Researcher: The target is a response regulatory domain-containing protein from unclassified Candidatus Omnitrophota.

Target sequence: MRKKILIIDDDPDVSDLLTARLETFGYEIVSAQNGADGCTKVREVNPELIFLDVTFPGESGVEILKKLKSEMPTGVQKIPVIMLTSSEHLEKDCAAAGAAGYITKPFDLYQLKEILSKHVPAH

Starting minibinder: SRLSRLSPAARRRFRFRRLVRQLIADLEQAIADLKAQPNKDSPEAQWMISAARHLIGRTAQLEVGDPEWREILREASRLLFRVANQ

Modelled complex:
Amino acid sequence: MRKKILIIDDDPDVSDLLTARLETFGYEIVSAQNGADGCTKVREVNPELIFLDVTFPGESGVEILKKLKSEMPTGVQKIPVIMLTSSEHLEKDCAAAGAAGYITKPFDLYQLKEILSKHVPAH
Amino acid sequence: SRLSRLSPAARRRFRFRRLVRQLIADLEQAIADLKAQPNKDSPEAQWMISAARHLIGRTAQLEVGDPEWREILREASRLLFRVANQ
């Protein structure tokens, strides 16, 4: 059974890139384009890890992160969330909201491997 | 910022071109890494260099919304992963 990762990002070109990178590590990837779809899919899929974009049209990735960490079932709140950011300047805000880490776009394979080894249990 | 003044479609094209340039740079780095290895003349290394060059050519011709984007990404990611594990 392949471990599942959820990507929450409204940019389909970014989602395609991150999906292709993560699939080389043997994961099954599920995508959501906004916070509401993301919350639905996290319940349906129970992923090992969530990648969450900071910026969405009409909503904030930090607000979505807060919802995942406070308003969802306890099992969902424990899933590590890695923020996708264009800028390192948002690190503190993401950490304060409960992010397990962050990665800048575009996605370096070394950085992804490090994140995966830290947050997804080996089996 | 300049991106905030663009239409949504224009912002997507701008971000897409940046992704394309970055993918090409990754593939060029993979070629350089393969050429720096002691086994650079092996059939496997030479096939990977050739595959990377072919992918660069295909990637350079992409436009935003092109359905080939996903396939190029899959091929490039497999190649880059293989190079990283040499």

Modeller: All structures and outcomes here are computer predictions, with no binding measured.

Researcher: What does Asp26Glu + Phe81Tyr + Ala84Met do to the binder?

Modeller: The predicted effect is positive, and this candidate becomes the template for further swaps. On the binder's third helix, Ala84 had no lasting contact, whereas Met84 reaches the target's Phe25, Leu109, Tyr110 and Lys113. Covering that largely hydrophobic patch plausibly helps, though no swap is isolated. Glu26 keeps the salt bridge to target Arg21, and Tyr81 stays against target Thr24 and Phe25.

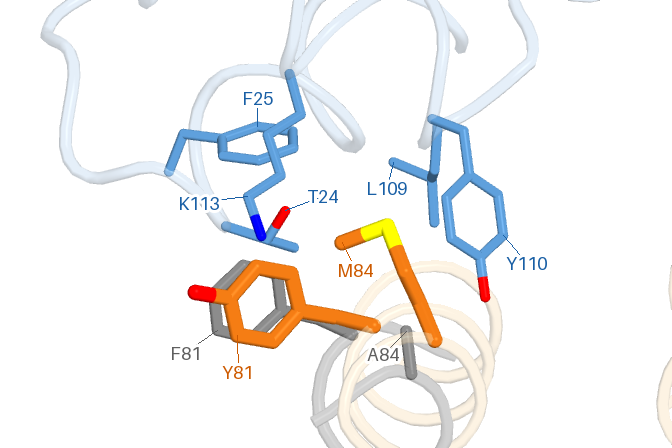
Phe81Tyr and Ala84Met beside Thr24, Phe25, Leu109, Tyr110 and Lys113, with old side chains gray, new ones orange and target residues blue. Here and below, any dashes link polar atoms that lie close in one sampled model; the description keeps to bonds found in a majority of the models.

Researcher: And Val64Tyr + Leu80Phe + Met84Ile?

Modeller: It ranks far worse. Phe80 sits more firmly against target Arg21 and Leu109, but the shorter, branched Ile84 loses target Phe25 and Lys113, suggesting that reach matters. Loop position 64 still only grazes target Asp13, and binder Arg12 loses its salt bridge to that aspartate.

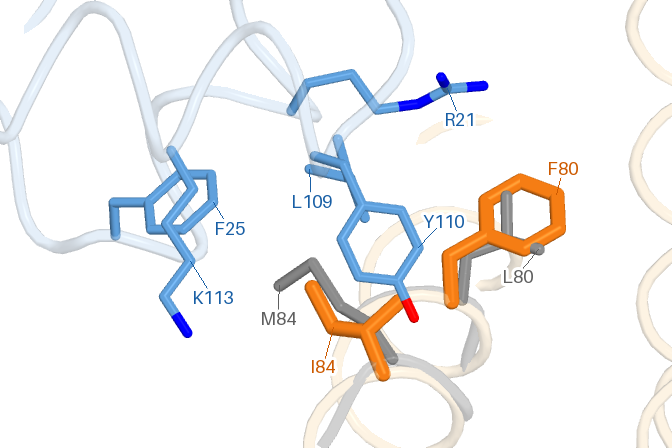
Met84Ile and Leu80Phe with target Arg21, Phe25, Leu109, Tyr110 and Lys113.

Researcher: What about Phe16Asn + Trp69Lys + Arg74Leu?

Modeller: These are predicted to weaken binding greatly. Lys69 forms salt bridges with target Asp13 and Asp16, but gives up the tryptophan's packing and backbone hydrogen bond at Asp13. Asn16, on the first helix, hardly reaches Asp13, while Leu74 settles against target Ala20. Complementary charge seems a poor substitute for aromatic cover here.

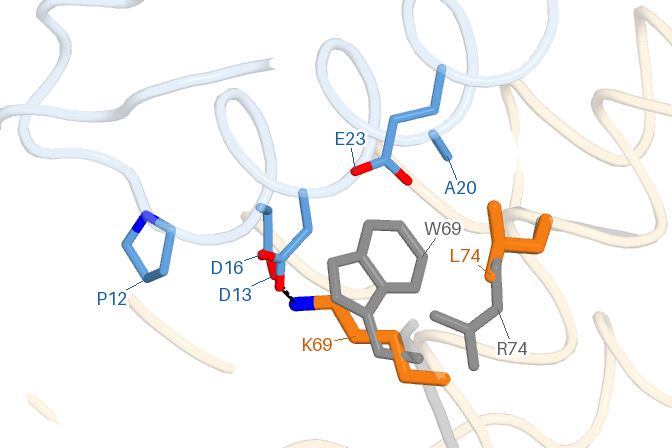
Trp69Lys and Arg74Leu near target Pro12, Asp13, Asp16, Ala20 and Glu23.

Researcher: How does Arg70Lys + Ser77Trp + Arg78Gln fare?

Modeller: Far worse than the template. Ser77 lay against target Ala20 and Arg21; Trp77 spreads over Arg21, Thr24, Phe25 and Leu109 and adds hydrogen bonds. Its bulk may displace binder Met84, which loses Phe25. Lys70 also lacks the arginine's salt bridge to target Asp16, and Gln78 gives up a faint contact with Thr24.

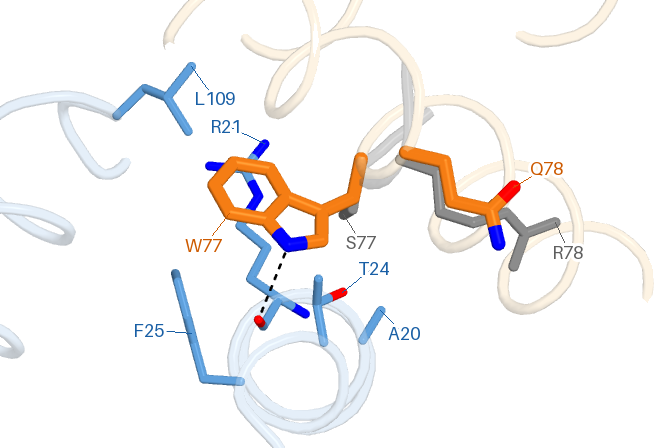
Ser77Trp and Arg78Gln with target Ala20, Arg21, Thr24, Phe25 and Leu109.

Researcher: Suppose we take Glu26Asp + Tyr81Arg + Val83His.

Modeller: The predicted effect is negative. Asp26 still pairs with target Arg21, and position 83 stays off the interface. Arg81 still meets target Thr24 and Phe25, but binder Met84 loses Phe25, and a new salt bridge from binder Arg74 to target Glu23 does not compensate. An aromatic ring may suit that corner better.

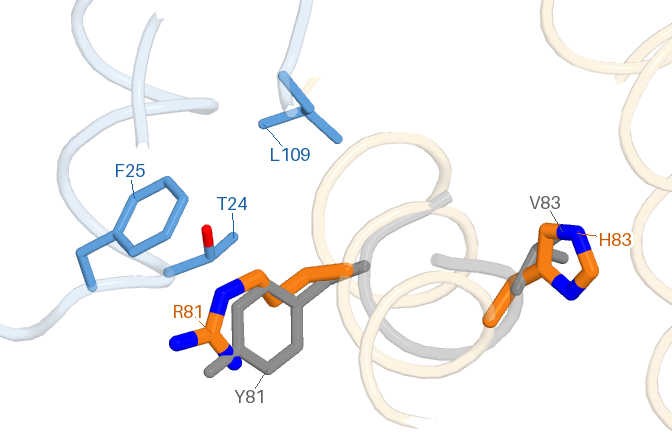
Tyr81Arg and Val83His near target Thr24, Phe25 and Leu109.

Researcher: What happens with Glu26Asp + Ala36Gly + Met84Ala?

Modeller: That ranks worse. Ala84 only brushes target Leu109 and Tyr110, leaving the methionine's patch mostly uncovered, and binder Ser77 loses target Arg21. Asp26 keeps its salt bridge. Gly36 lies outside the interface but could loosen the first helix, so the loss may be shared.

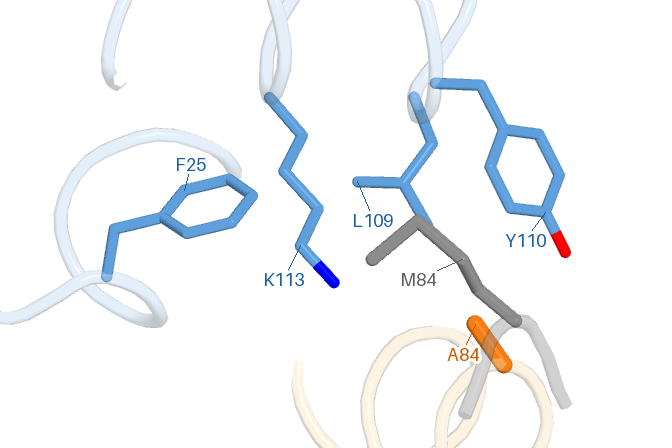
Met84Ala facing target Phe25, Leu109, Tyr110 and Lys113.

Researcher: And Phe16Leu + Gln22Leu + Arg78Lys?

Modeller: The combination is predicted to be damaging, for reasons the contacts do not reveal. Leu16 still rests on target Asp13, Leu22 still meets target Pro106, and Lys78 remains at the fringe of target Thr24.

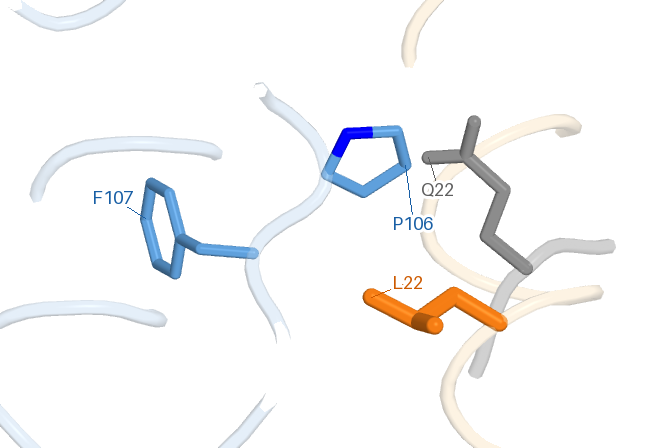
Gln22Leu beside target Pro106 and Phe107.

Researcher: Where does Gln22Gly + Leu23Trp + Arg70Gln land?

Modeller: It ranks far worse. Neutral Gln70 still touches target Asp16 but cannot form a salt bridge, and Gly22, without a side chain, nearly loses target Pro106. Trp23 gains target Leu17, yet binder Trp69 loses its hydrogen bond to the Asp13 backbone. Any of these losses could contribute.

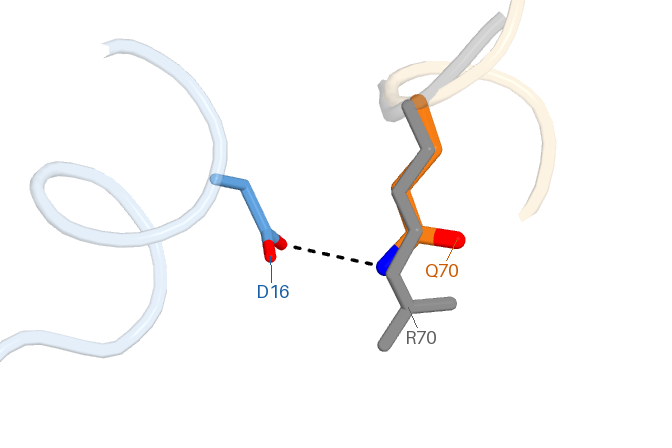
Arg70Gln next to target Asp16.

Researcher: What of Leu19Lys + Val83Met + Met84Val?

Modeller: The predicted effect is strongly negative, and the binder cannot be placed reliably, so the new contacts are unknown. Leu19 lay against target Asp13 and Val14, and Met84 covered the Phe25 patch. Charging one and shortening the other may undermine both ends of the interface.

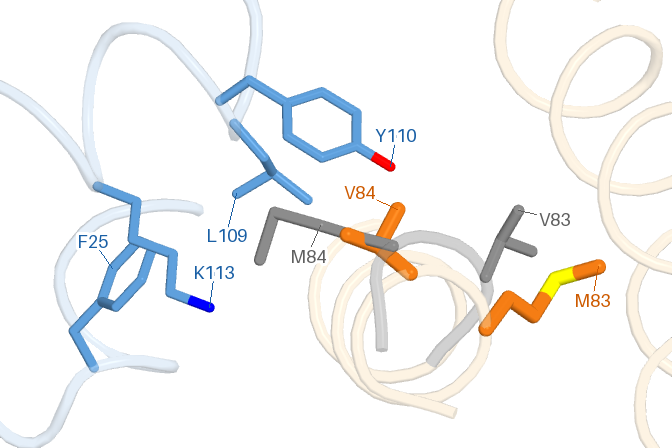
Met84Val and Val83Met with target Phe25, Leu109, Tyr110 and Lys113.

Researcher: How about Arg15Lys + Gln22Arg + Leu23Ala, all on the first helix?

Modeller: They are predicted to weaken binding. Lys15 keeps the charge but loses the salt bridge to target Asp11, perhaps because it is shorter than arginine. Arg22 maintains contact with target Pro106, Ala23 drops a slight contact with target Arg21, and binder Ser77 loses target Ala20.

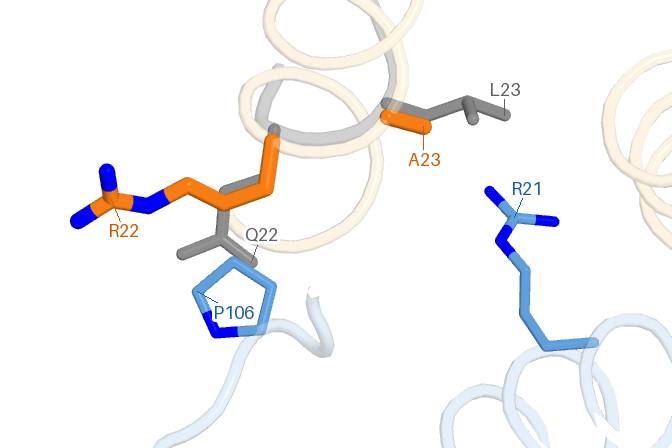
Gln22Arg and Leu23Ala near target Arg21 and Pro106.

Researcher: And Phe16Leu + Leu73Ile + Leu80Gln?

Modeller: This ranks worse, which the contacts leave unexplained. Leu16 keeps target Asp13, Ile73 adds target Ala20 to Asp16 and Leu17, and Gln80 gains a hydrogen bond to target Arg21. Isoleucine is less favorable in helices than leucine, which could be a hidden cost.

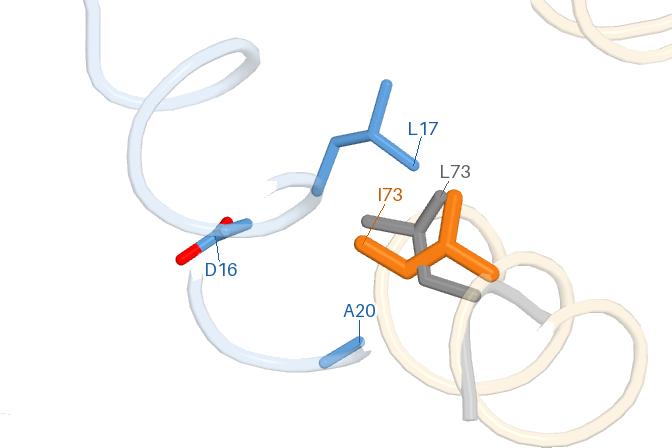
Leu73Ile against target Asp16, Leu17 and Ala20.

Researcher: What comes of Leu19Ile + Glu26Leu + Met84Gly?

Modeller: They are predicted to be very damaging. Gly84 abandons the hydrophobic patch, Leu26 cannot pair with the charge of target Arg21, and Ile19 only skims target Asp13, Val14 and Leu17. Binder Trp69 also loses its backbone hydrogen bond, so the damage looks widespread.

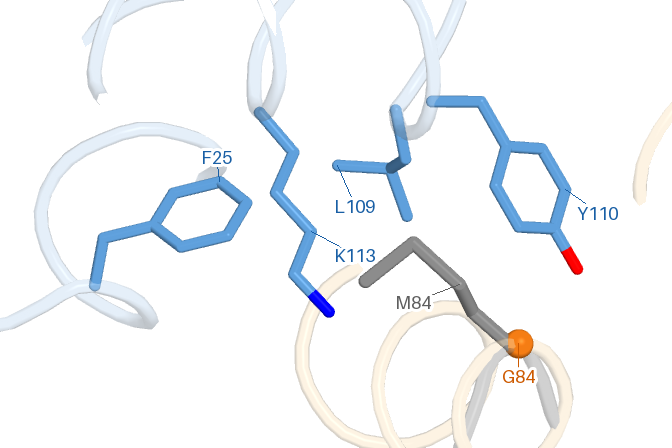
Met84Gly opposite target Phe25, Leu109, Tyr110 and Lys113.

Researcher: What about Leu19Met + Leu73Tyr + Arg78Lys?

Modeller: The candidate ranks far worse. Met19 trades target Asp13 and Val14 for Leu17. Tyr73 leaves target Asp16 for Ala20 and Arg21, hydrogen bonding to the latter, while Lys78 changes little. Binder Phe16 and Trp69 both lose Asp13, suggesting that the altered side chains shift the binder off that site.

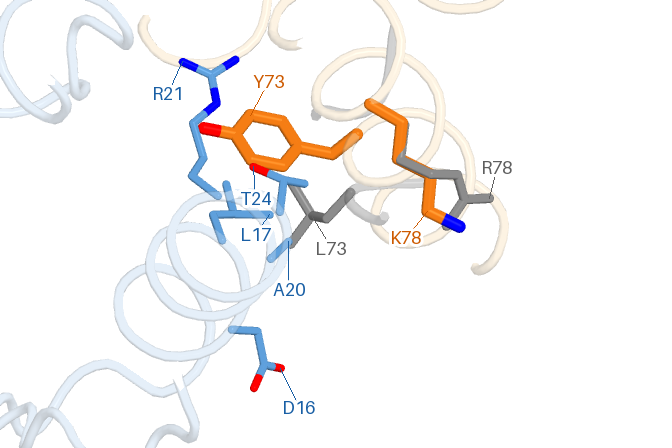
Leu73Tyr and Arg78Lys with target Asp16, Leu17, Ala20, Arg21 and Thr24.

Researcher: And Arg12Phe + Leu19Ile + Leu23Glu?

Modeller: Binding is predicted to weaken sharply. Phe12 lies against target Asp11 and Pro12 but forfeits the salt bridge to Asp13, and binder Trp69's hydrogen bond moves off the Asp13 backbone. Ile19 adds target Leu17 and Glu23 pairs with target Arg21, apparently without making up for the disruption.

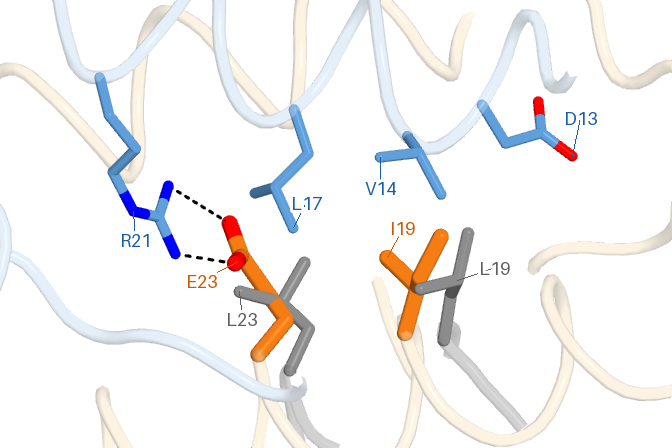
Leu19Ile and Leu23Glu near target Asp13, Val14, Leu17 and Arg21.

Researcher: How does Leu19Asp + Gln22Ile + Leu73Ile compare?

Modeller: It ranks worse. Asp19 loses target Asp13 and Val14, perhaps repelled by the acidic surface, and binder Phe16 and Trp69 also leave Asp13. Ile22 extends from target Pro106 to Asp108, while Ile73 moves from target Asp16 toward Ala20 and Arg21. The binder seems to slide away from the aspartates.

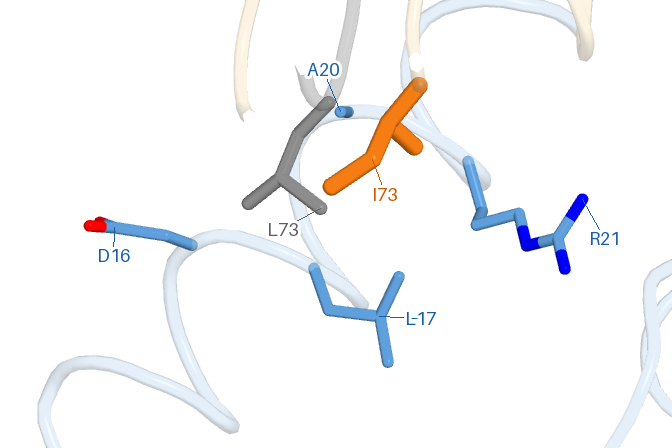
Leu73Ile with target Asp16, Leu17, Ala20 and Arg21.

Researcher: And Gln22Asp + Gly57Asp + Ser77Ala?

Modeller: These are predicted to strengthen binding, and the candidate becomes the template. The contacts offer no clear reason: Asp22 still meets target Pro106, Ala77 still fits against target Ala20 and Arg21, and Asp57 is outside the interface on the second helix. Replacing glycine and serine may steady the helices, but no swap can be credited alone.

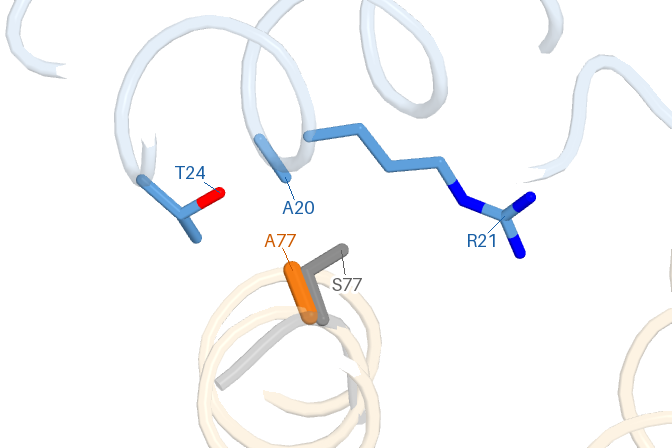
Ser77Ala beside target Ala20, Arg21 and Thr24.

Researcher: Which design is best overall?

Modeller: That last one, which carries Gln22Asp + Asp26Glu + Gly57Asp + Ser77Ala + Phe81Tyr + Ala84Met. It ranks far better than the start, and its interface is predicted with confidence.

Final sequence: SRLSRLSPAARRRFRFRRLVRDLIAELEQAIADLKAQPNKDSPEAQWMISAARHLIDRTAQLEVGDPEWREILREAARLLYRVMNQ

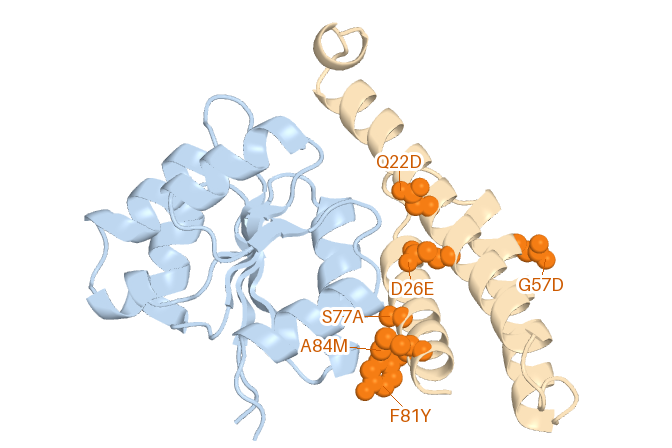
The final complex, with the target pale blue, the binder pale orange and side chains that differ from the start as orange spheres.

Researcher: So what does this target want from a binder?

Modeller: The predictions favor holding both ends of the site, although swaps always came in groups, so preferences at single positions are inferences. At the acidic end, binder Arg12 and Arg70 pair with target Asp13 and Asp16. Phe16, Leu19, Trp69 and Leu73 supply close nonpolar cover over the target's Asp13, Val14, Asp16 and Leu17, with Trp69 also bonding to the Asp13 backbone.

In the middle, they favor an acid at binder position 26 for target Arg21, a small residue at 77 against Ala20, and a side chain at 22 that meets Pro106, as aspartate does. At the hydrophobic end, they favor an aromatic ring at 81 and a long, flexible methionine at 84, spanning target Phe25, Leu109, Tyr110 and Lys113.

They disfavor shortening position 84, replacing Leu19, adding bulk at 73 or 77, and introducing glycine into helices. Avoid trading the hold on target Asp13 or Phe25 for new contacts elsewhere, since every candidate that did so ranks worse.